Side-chain substitutions in a minibinder against a DUF1934 protein

The target is a DUF1934 domain-containing protein from Bacillota, possibly represented here by a single domain. Its binding site consists mostly of strands, with hydrophobic side chains bordered by polar and charged ones.

Target sequence: MAKIPIRIHMISNDTVQDFETFGIYDANLGILKYVDCDSSKTHVLLDFHNGTLTRENKDIKFILTFDINKDKILNCKLKEMNQILSFNLKTISLEQQEHLFRVSYEIIVERETISKIYYEINY

Starting binder, 67 residues: RRRRLRKEAFRAIIDYLDGNASAEELVEVLRRYDPELAEEFREAVEKSGGSRAAGVFIVIIKMRRRD

This is the structural model for those sequences.
């Protein structure tokens, strides 16, 4: 594992977020971890081998699974309720290159797209 | 039509869960969709001491039953 500088660029619907931080990168395990700049201090784990993004705060754990060939799921674990909410996740594009990860995806509820997200990490 | 407001409510719920929206922001969106549901959310959050999970759980169950 190595502590490295990373740059995050995220477009969620009409909102743009762009920041730099340090992440923990393990090339052998294919993972990148960092803390988001939001008020909840969300812990982010990007798993390059499994194509998953985990976003976790004290109340909630999101697990997003990306696959350009097949619609997958956003799982939302409500920790104190011990319940899981699931939403459809459509991956529009997914690209991983040396030092670059980018994904475009949509969250779908009741057959309607409710959010469109572009997420990019330079690591 | 109510369908548009329902879509906005689901988006606001996910933003709230992800930490990208405040409880007040979610209440305002819910109030436009269903004022009674907005009050149930506010009450659930207050009774639970500010739990996002408790507030959202009750809202999601009731929204799905009103389809």
């Amino acid at each position: 594992m190595a502590k490295i500088p990373i740059r995050i660029h995220m477009i969620s619907n009409d909102t743009v977020q762009d920041f730099e931080t340090f992440g923990i990168y393990d090339a052998n395990l294919g993972i990148l971890k960092y803390v988001d700049c939001d008020s909840s201090k969300t812990h982010v784990l990007l798993d390059f081998h499994n194509g998953t993004l985990t976003r976790e705060n004290k109340d909630i754990k999101f697990i997003l699974t990306f696959d350009i060939n097949k619609d997958k799921i956003l799982n939302c674990k409500l920790k104190e309720m011990n319940q899981i909410l699931s939403f459809n996740l459509k991956t529009i594009s997914l690209e991983q290159q040396e030092h670059l990860f980018r994904v475009s995806y949509e969250i779908i509820v009741e057959r309607e797209t409710i959010s469109k997200i572009y997420y990019e990490i330079n690591y | 039509r109510r369908r548009r407001l329902r879509k906005e409510a689901f988006r606001a719920i996910i933003d709230y869960l992800d930490g990208n929206a405040s409880a007040e922001e979610l209440v305002e969106v819910l109030r436009r969709y269903d004022p009674e549901l907005a009050e149930e959310f506010r009450e659930a959050v207050e009774k639970s001491g500010g739990s996002r999970a408790a507030g959202v759980f009750i809202v999601i169950i009731k929204m799905r039953r009103r389809d």

The binder meets the site mainly through helices 1 and 4. Every statement about binding comes from a computed assessment of a predicted structure, and neither structures nor outcomes are measured. All substitutions are in the binder. Each variant is built on and compared with the reference, the best design so far, which is initially the starting binder.

1. The helix 1 substitution p.Arg6Leu is predicted to impair binding. Arg6 forms a salt bridge with target Glu110, whereas leucine only grazes it, and binder Phe10 also loses contact with that glutamate. An uncharged side chain probably cannot hold this acidic loop as well, and Arg6 stays.

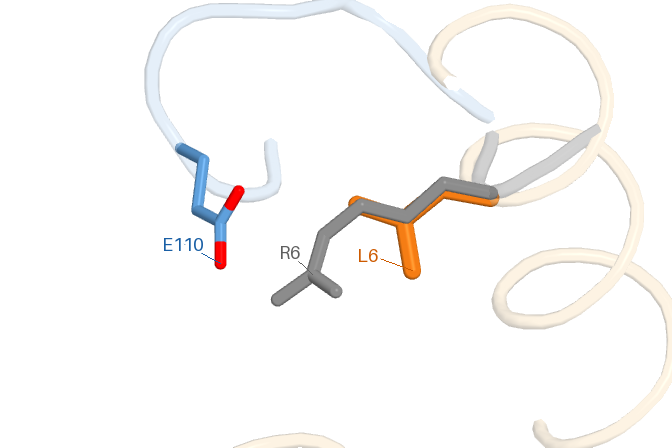
p.Arg6Leu beside target Glu110, with the old side chain gray, the new one orange and target residues blue. Here and below, any dashes link polar atoms that lie close in one sampled model; the description keeps to bonds found in a majority of the models.

2. With p.Arg11Glu, also in helix 1, the model predicts impaired binding. Arg11 rests against target Asn13 and hydrogen-bonds to the backbone of target Ile114. Glutamate makes a hydrogen bond to Asn13 but gives up the backbone bond, plausibly because a carboxylate cannot donate to a carbonyl. The reference keeps arginine.

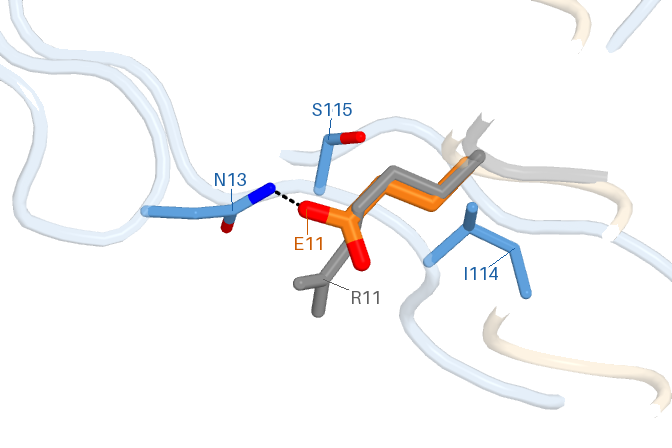
p.Arg11Glu with target Asn13, Ile114 and Ser115.

3. The loop substitution p.Asn20Asp is expected to leave affinity about the same. Asn20 only brushes target Asp38, and aspartate places a like charge nearby. Any repulsion seems mild at this edge of the interface, and the change is not adopted.

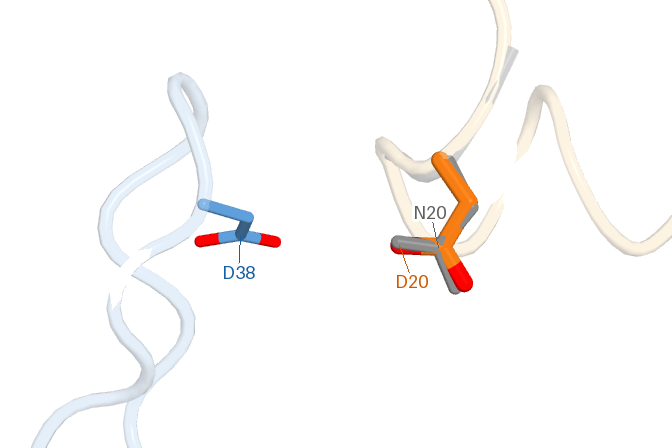
p.Asn20Asp near target Asp38.

4. Reduced affinity is expected for p.Asp18Ile in helix 1. Asp18 forms a salt bridge with target Arg55 and lies against target Phe62. Isoleucine keeps the Phe62 contact but bonds to Arg55 only through the backbone. Binder Ile14 also loses target Phe87, binder Leu17 its backbone hydrogen bond to target Asn57, and binder Arg52 its salt bridge to target Asp59. The charge pair may help seat the whole helix, and Asp18 is retained.

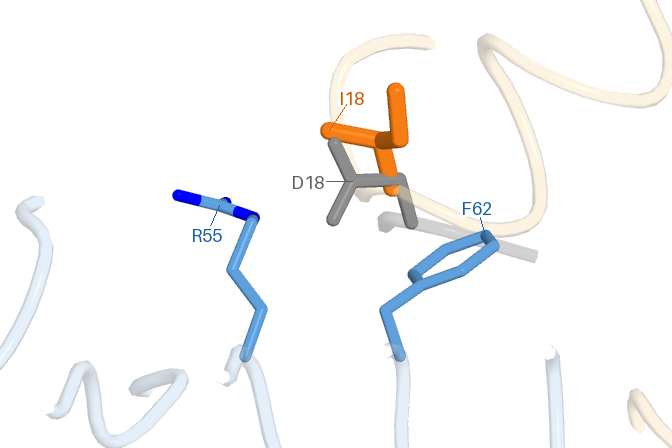
p.Asp18Ile with target Arg55 and Phe62.

5. Together, p.Phe10Tyr/p.Arg52Ile, in helices 1 and 4, are predicted to impair binding. Tyrosine preserves the contacts of Phe10 with target Val109, Glu110 and Ile114 and adds a hydrogen bond to Glu110. Isoleucine makes no lasting contact, whereas Arg52 hydrogen-bonds to target Ser40 and forms a salt bridge with target Asp59. The backbone bond to target Asn57 also goes, despite some added hydrophobic packing elsewhere. Losing the arginine is a plausible cause, but the effects cannot be separated, and neither substitution is kept.

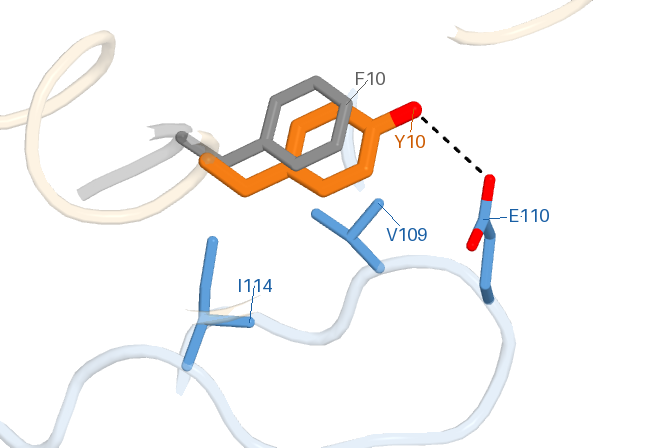
p.Phe10Tyr with target Val109, Glu110 and Ile114.

6. In helix 4, p.Ala53Trp is expected to reduce affinity sharply. Alanine sits against target Leu78 and Glu80, while tryptophan spreads across target Asp59, Ile60, Leu78 and Met81. Meanwhile, the binder's hydrogen bonds to target Ser40 and Asn57 disappear, as does the contact of binder Phe10 with target Glu110. The large ring probably wedges the partners out of their close fit, so touching more residues need not help. Ala53 remains.

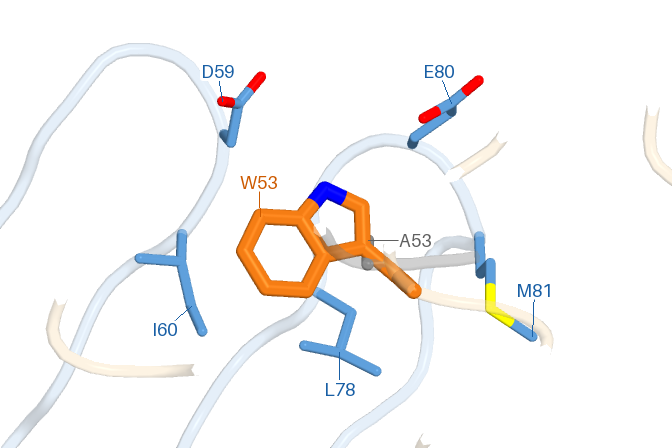
p.Ala53Trp with target Asp59, Ile60, Leu78, Glu80 and Met81.

7. The pair p.Asp18Thr/p.Arg52Met, in helices 1 and 4, is predicted to impair binding. Threonine still touches target Phe62 but cannot form the salt bridge with target Arg55, and methionine keeps none of the arginine's contacts with target Ser40 and Asp59. Binder Arg3 also lets go of target Glu112, and the Asn57 backbone bond is lost. Either charge removal could contribute, and both original residues stay.

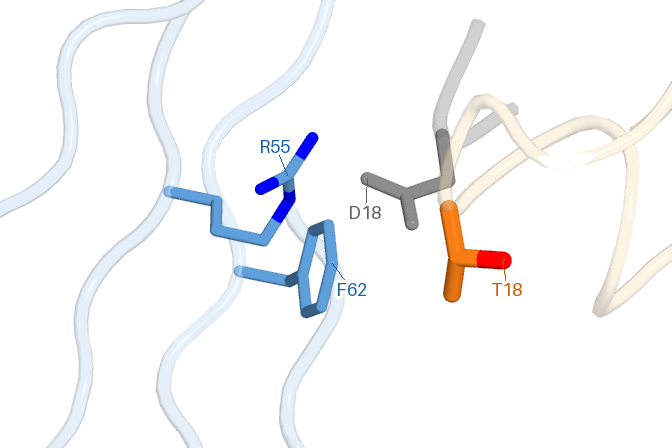
p.Asp18Thr with target Arg55 and Phe62.

8. Little change in affinity is expected from p.Arg52Lys in helix 4. Lysine only skims target Ser40 and Asp59, without the arginine's hydrogen bond or salt bridge, and the backbone bond to target Asn57 lapses. This suggests that positive charge near Asp59 matters more than the exact bonds. The reference is unchanged.

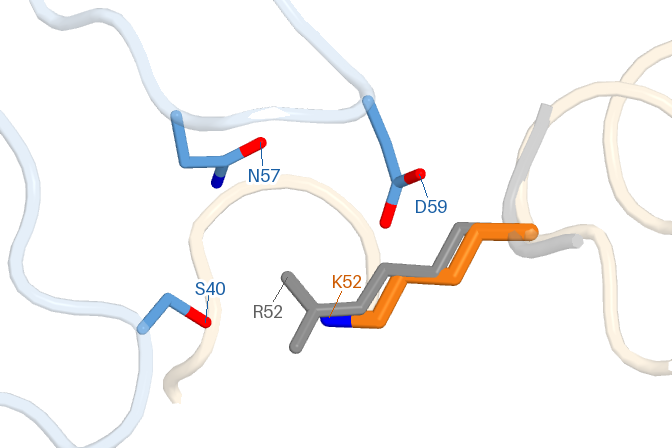
p.Arg52Lys near target Ser40, Asn57 and Asp59.

9. For p.Ile14Leu in helix 1, predicted binding is essentially unchanged. Both isomers lie against target Phe87 and Ile107, and leucine also reaches target Ile114. This hydrophobic patch appears to accept either branching pattern, and Ile14 is kept.

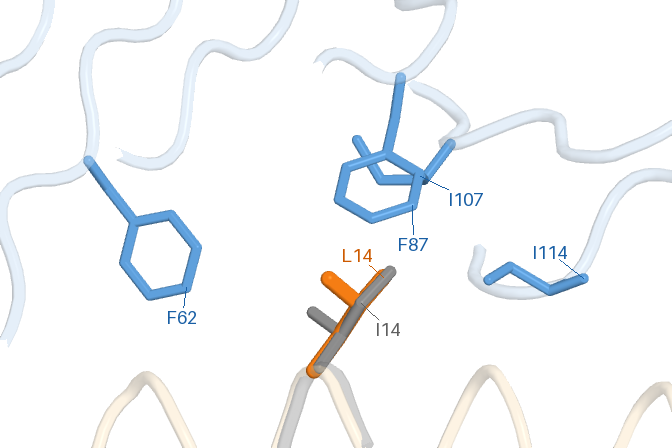
p.Ile14Leu with target Phe62, Phe87, Ile107 and Ile114.

10. Farther along helix 1, p.Leu17Met is predicted to improve binding. Methionine retains the leucine's backbone hydrogen bond to target Asn57 and its packing against target Ile60 and Phe62, then extends to target Cys76 and Phe87. Binder Ile14 also gains contact with target Phe62 and Ile114. A longer, unbranched, flexible side chain probably fills this hydrophobic pocket more fully without crowding it. This variant becomes the reference.

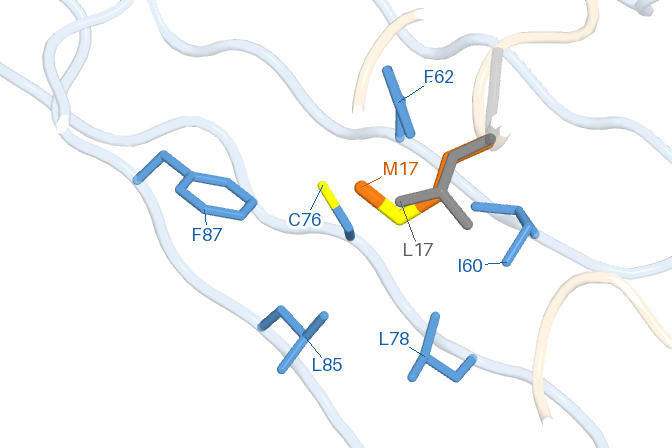
p.Leu17Met among target Ile60, Phe62, Cys76, Leu78, Leu85 and Phe87.

11. The helix 4 substitution p.Phe57Tyr is expected to have little effect on affinity. Either ring lies against target Leu78, Met81 and Gln83, and the added hydroxyl finds no hydrogen-bonding partner on the target. The shared aromatic ring seems to do the work, and Phe57 stays.

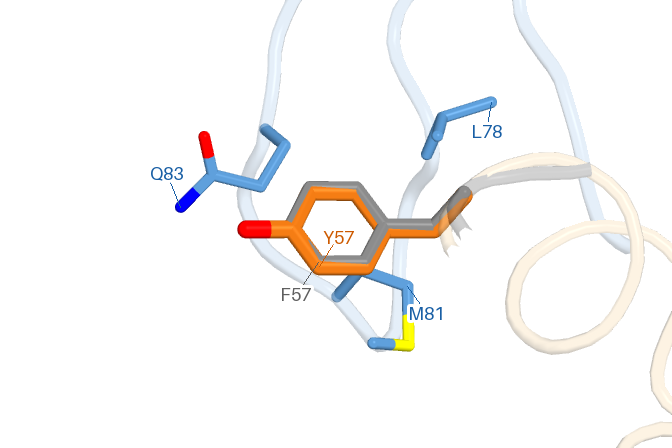
p.Phe57Tyr with target Leu78, Met81 and Gln83.

12. Predicted binding holds about level with p.Arg64Lys/p.Asp67Val, in helix 4 and the terminal loop. In the reference, Arg64 hydrogen-bonds to the backbone of target Ser86, and Asp67 brings a like charge near target Glu110. Neither replacement makes a persistent contact. A lost bond and a relieved repulsion may cancel, or both may matter little. The pair is not carried forward.

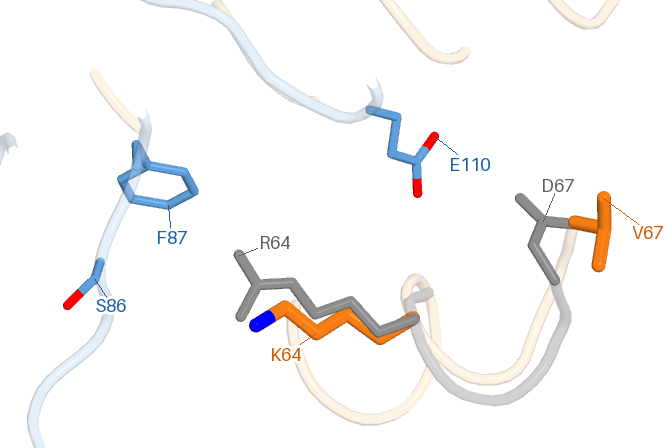
p.Arg64Lys/p.Asp67Val near target Ser86, Phe87 and Glu110.

13. At the start of helix 1, p.Arg3Val is expected to leave affinity much as it is. Arg3 lies against target Glu112 and forms a salt bridge with it, while valine stays clear of the target. Unlike the bridge from Arg6, this one appears dispensable, perhaps because it is exposed near the chain end. Arg3 remains in the reference.

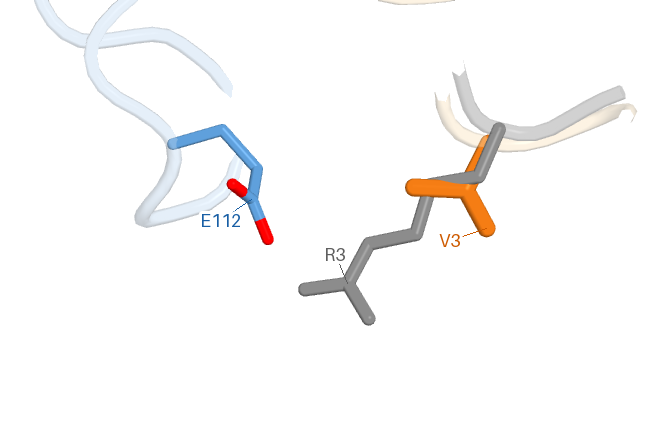
p.Arg3Val near target Glu112.

14. The charge reversal p.Arg52Glu in helix 4 is predicted to impair binding. Glutamate loses the arginine's contacts with target Ser40 and Asp59. Helix 1 also loses its contacts from Ile14 to target Ile107 and from Met17 to target Asn57, although Asp18 makes new ones with target Arg55. Given that lysine is tolerated, the result suggests a preference for positive charge beside Asp59. Arg52 stays.

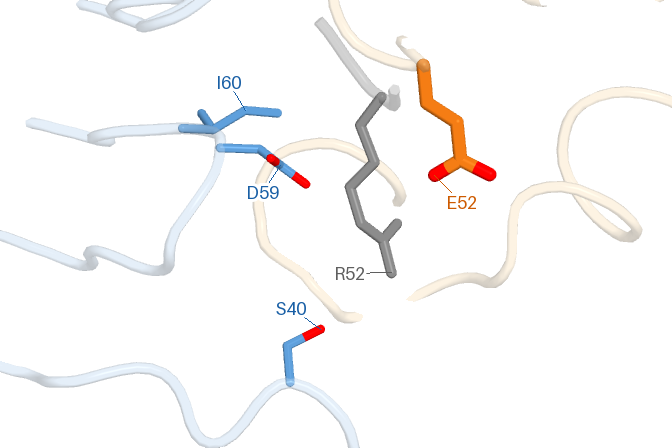
p.Arg52Glu near target Ser40, Asp59 and Ile60.

15. Combining p.Phe10Lys/p.Met17Tyr in helix 1 is expected to reduce affinity severely. The model finds no reliable arrangement of the complex, so the new contacts are unknown. Lysine puts a charge where Phe10 meets target Val109, Glu110 and Ile114, and tyrosine brings a rigid, polar-tipped ring to the pocket that holds Met17. Either could be disruptive, and neither is adopted.

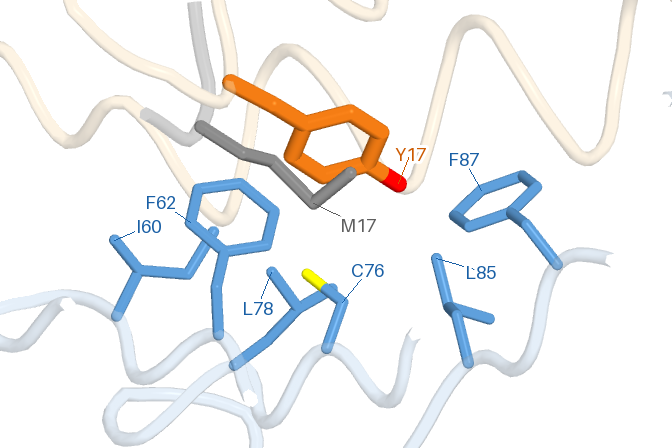
p.Met17Tyr with target Ile60, Phe62, Cys76, Leu78, Leu85 and Phe87.

16. In helix 4, p.Ala53Tyr/p.Phe57Tyr is predicted to impair binding greatly. Where Ala53 touches target Leu78, tyrosine also presses against target Asp59 and Ile60. Tyr57 keeps the phenylalanine's contacts and adds target Leu85. Elsewhere, binder Ile14 loses target Phe62, Met17 its bond to target Asn57, and Arg52 its packing against target Asp59. Since p.Phe57Tyr alone is neutral, bulk at position 53 is the likely cause, as with tryptophan. The reference stands.

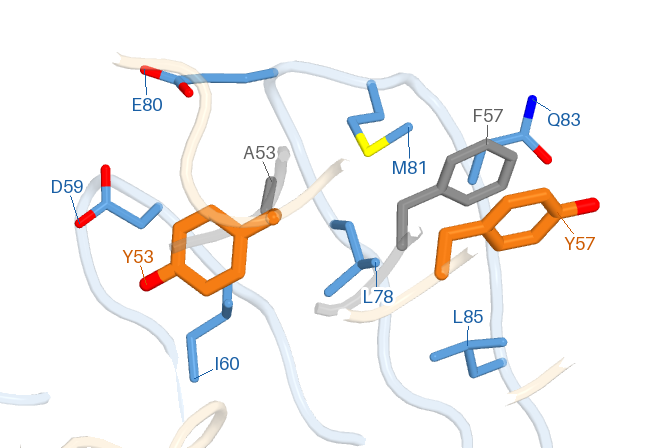
p.Ala53Tyr/p.Phe57Tyr with target Asp59, Ile60, Leu78, Glu80, Met81, Gln83 and Leu85.

17. A large reduction in affinity is expected from p.Met17Phe in helix 1. Phenylalanine keeps target Ile60, Phe62 and Cys76 and reaches target Leu78 and Leu85, but it gives up target Phe87 and the Asn57 backbone bond. Binder Ile14 also loses target Phe62 and Phe87. The rigid ring probably fits only by displacing the helix, which could also apply to tyrosine in variant 15. Met17 is retained.

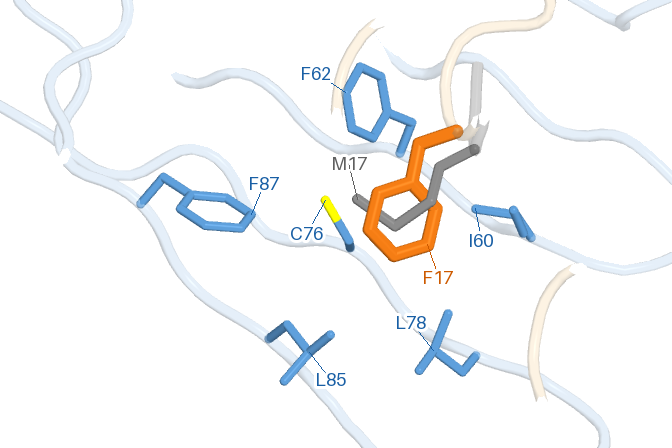
p.Met17Phe among target Ile60, Phe62, Cys76, Leu78, Leu85 and Phe87.

18. The loop substitutions p.Asn20Arg/p.Asp67Arg are together predicted to improve binding. Asn20 only grazes target Gln17, Asp38 and Arg55, whereas arginine lies against target Met10, though it brings a like charge near Arg55. At position 67, arginine replaces an acid near target Glu110 and touches that residue only lightly. New packing and more compatible charge at the terminus may both help, but neither substitution is tested alone. This variant becomes the reference.

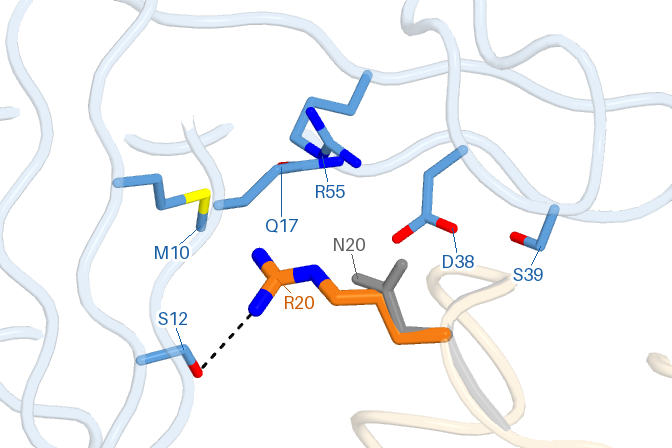
p.Asn20Arg near target Met10, Ser12, Gln17, Asp38, Ser39 and Arg55.

The best design overall carries p.Leu17Met/p.Asn20Arg/p.Asp67Arg. It is predicted to bind far better than the starting binder, and its interface is modelled with confidence.

Final binder: RRRRLRKEAFRAIIDYMDGRASAEELVEVLRRYDPELAEEFREAVEKSGGSRAAGVFIVIIKMRRRR

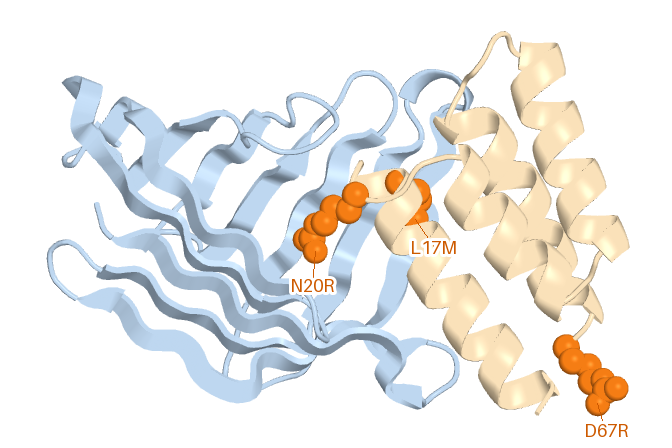
The whole final complex, with the target pale blue, the binder pale orange and the side chains that differ from the start shown as orange spheres.

The predictions favor a closely fitted hydrophobic center. Binder position 17 does best with a flexible methionine among target Ile60, Phe62, Cys76 and Phe87, supported by isoleucine or leucine at 14. Position 53 favors a small alanine against target Leu78, while 57 accepts phenylalanine or tyrosine. Binder Phe10 covers target Val109, though it is never varied alone.

Around this center, the predictions favor arginine at 6 for target Glu110, arginine at 11 for the backbone of target Ile114, aspartate at 18 for target Arg55, and arginine or lysine at 52 near target Asp59. Arginines at 20 and 67 are favored as a pair, while position 3 is permissive. The changes to avoid, by these predictions, are aromatic rings at 17 or 53 and loss or reversal of the charges at 6, 11, 18 and 52.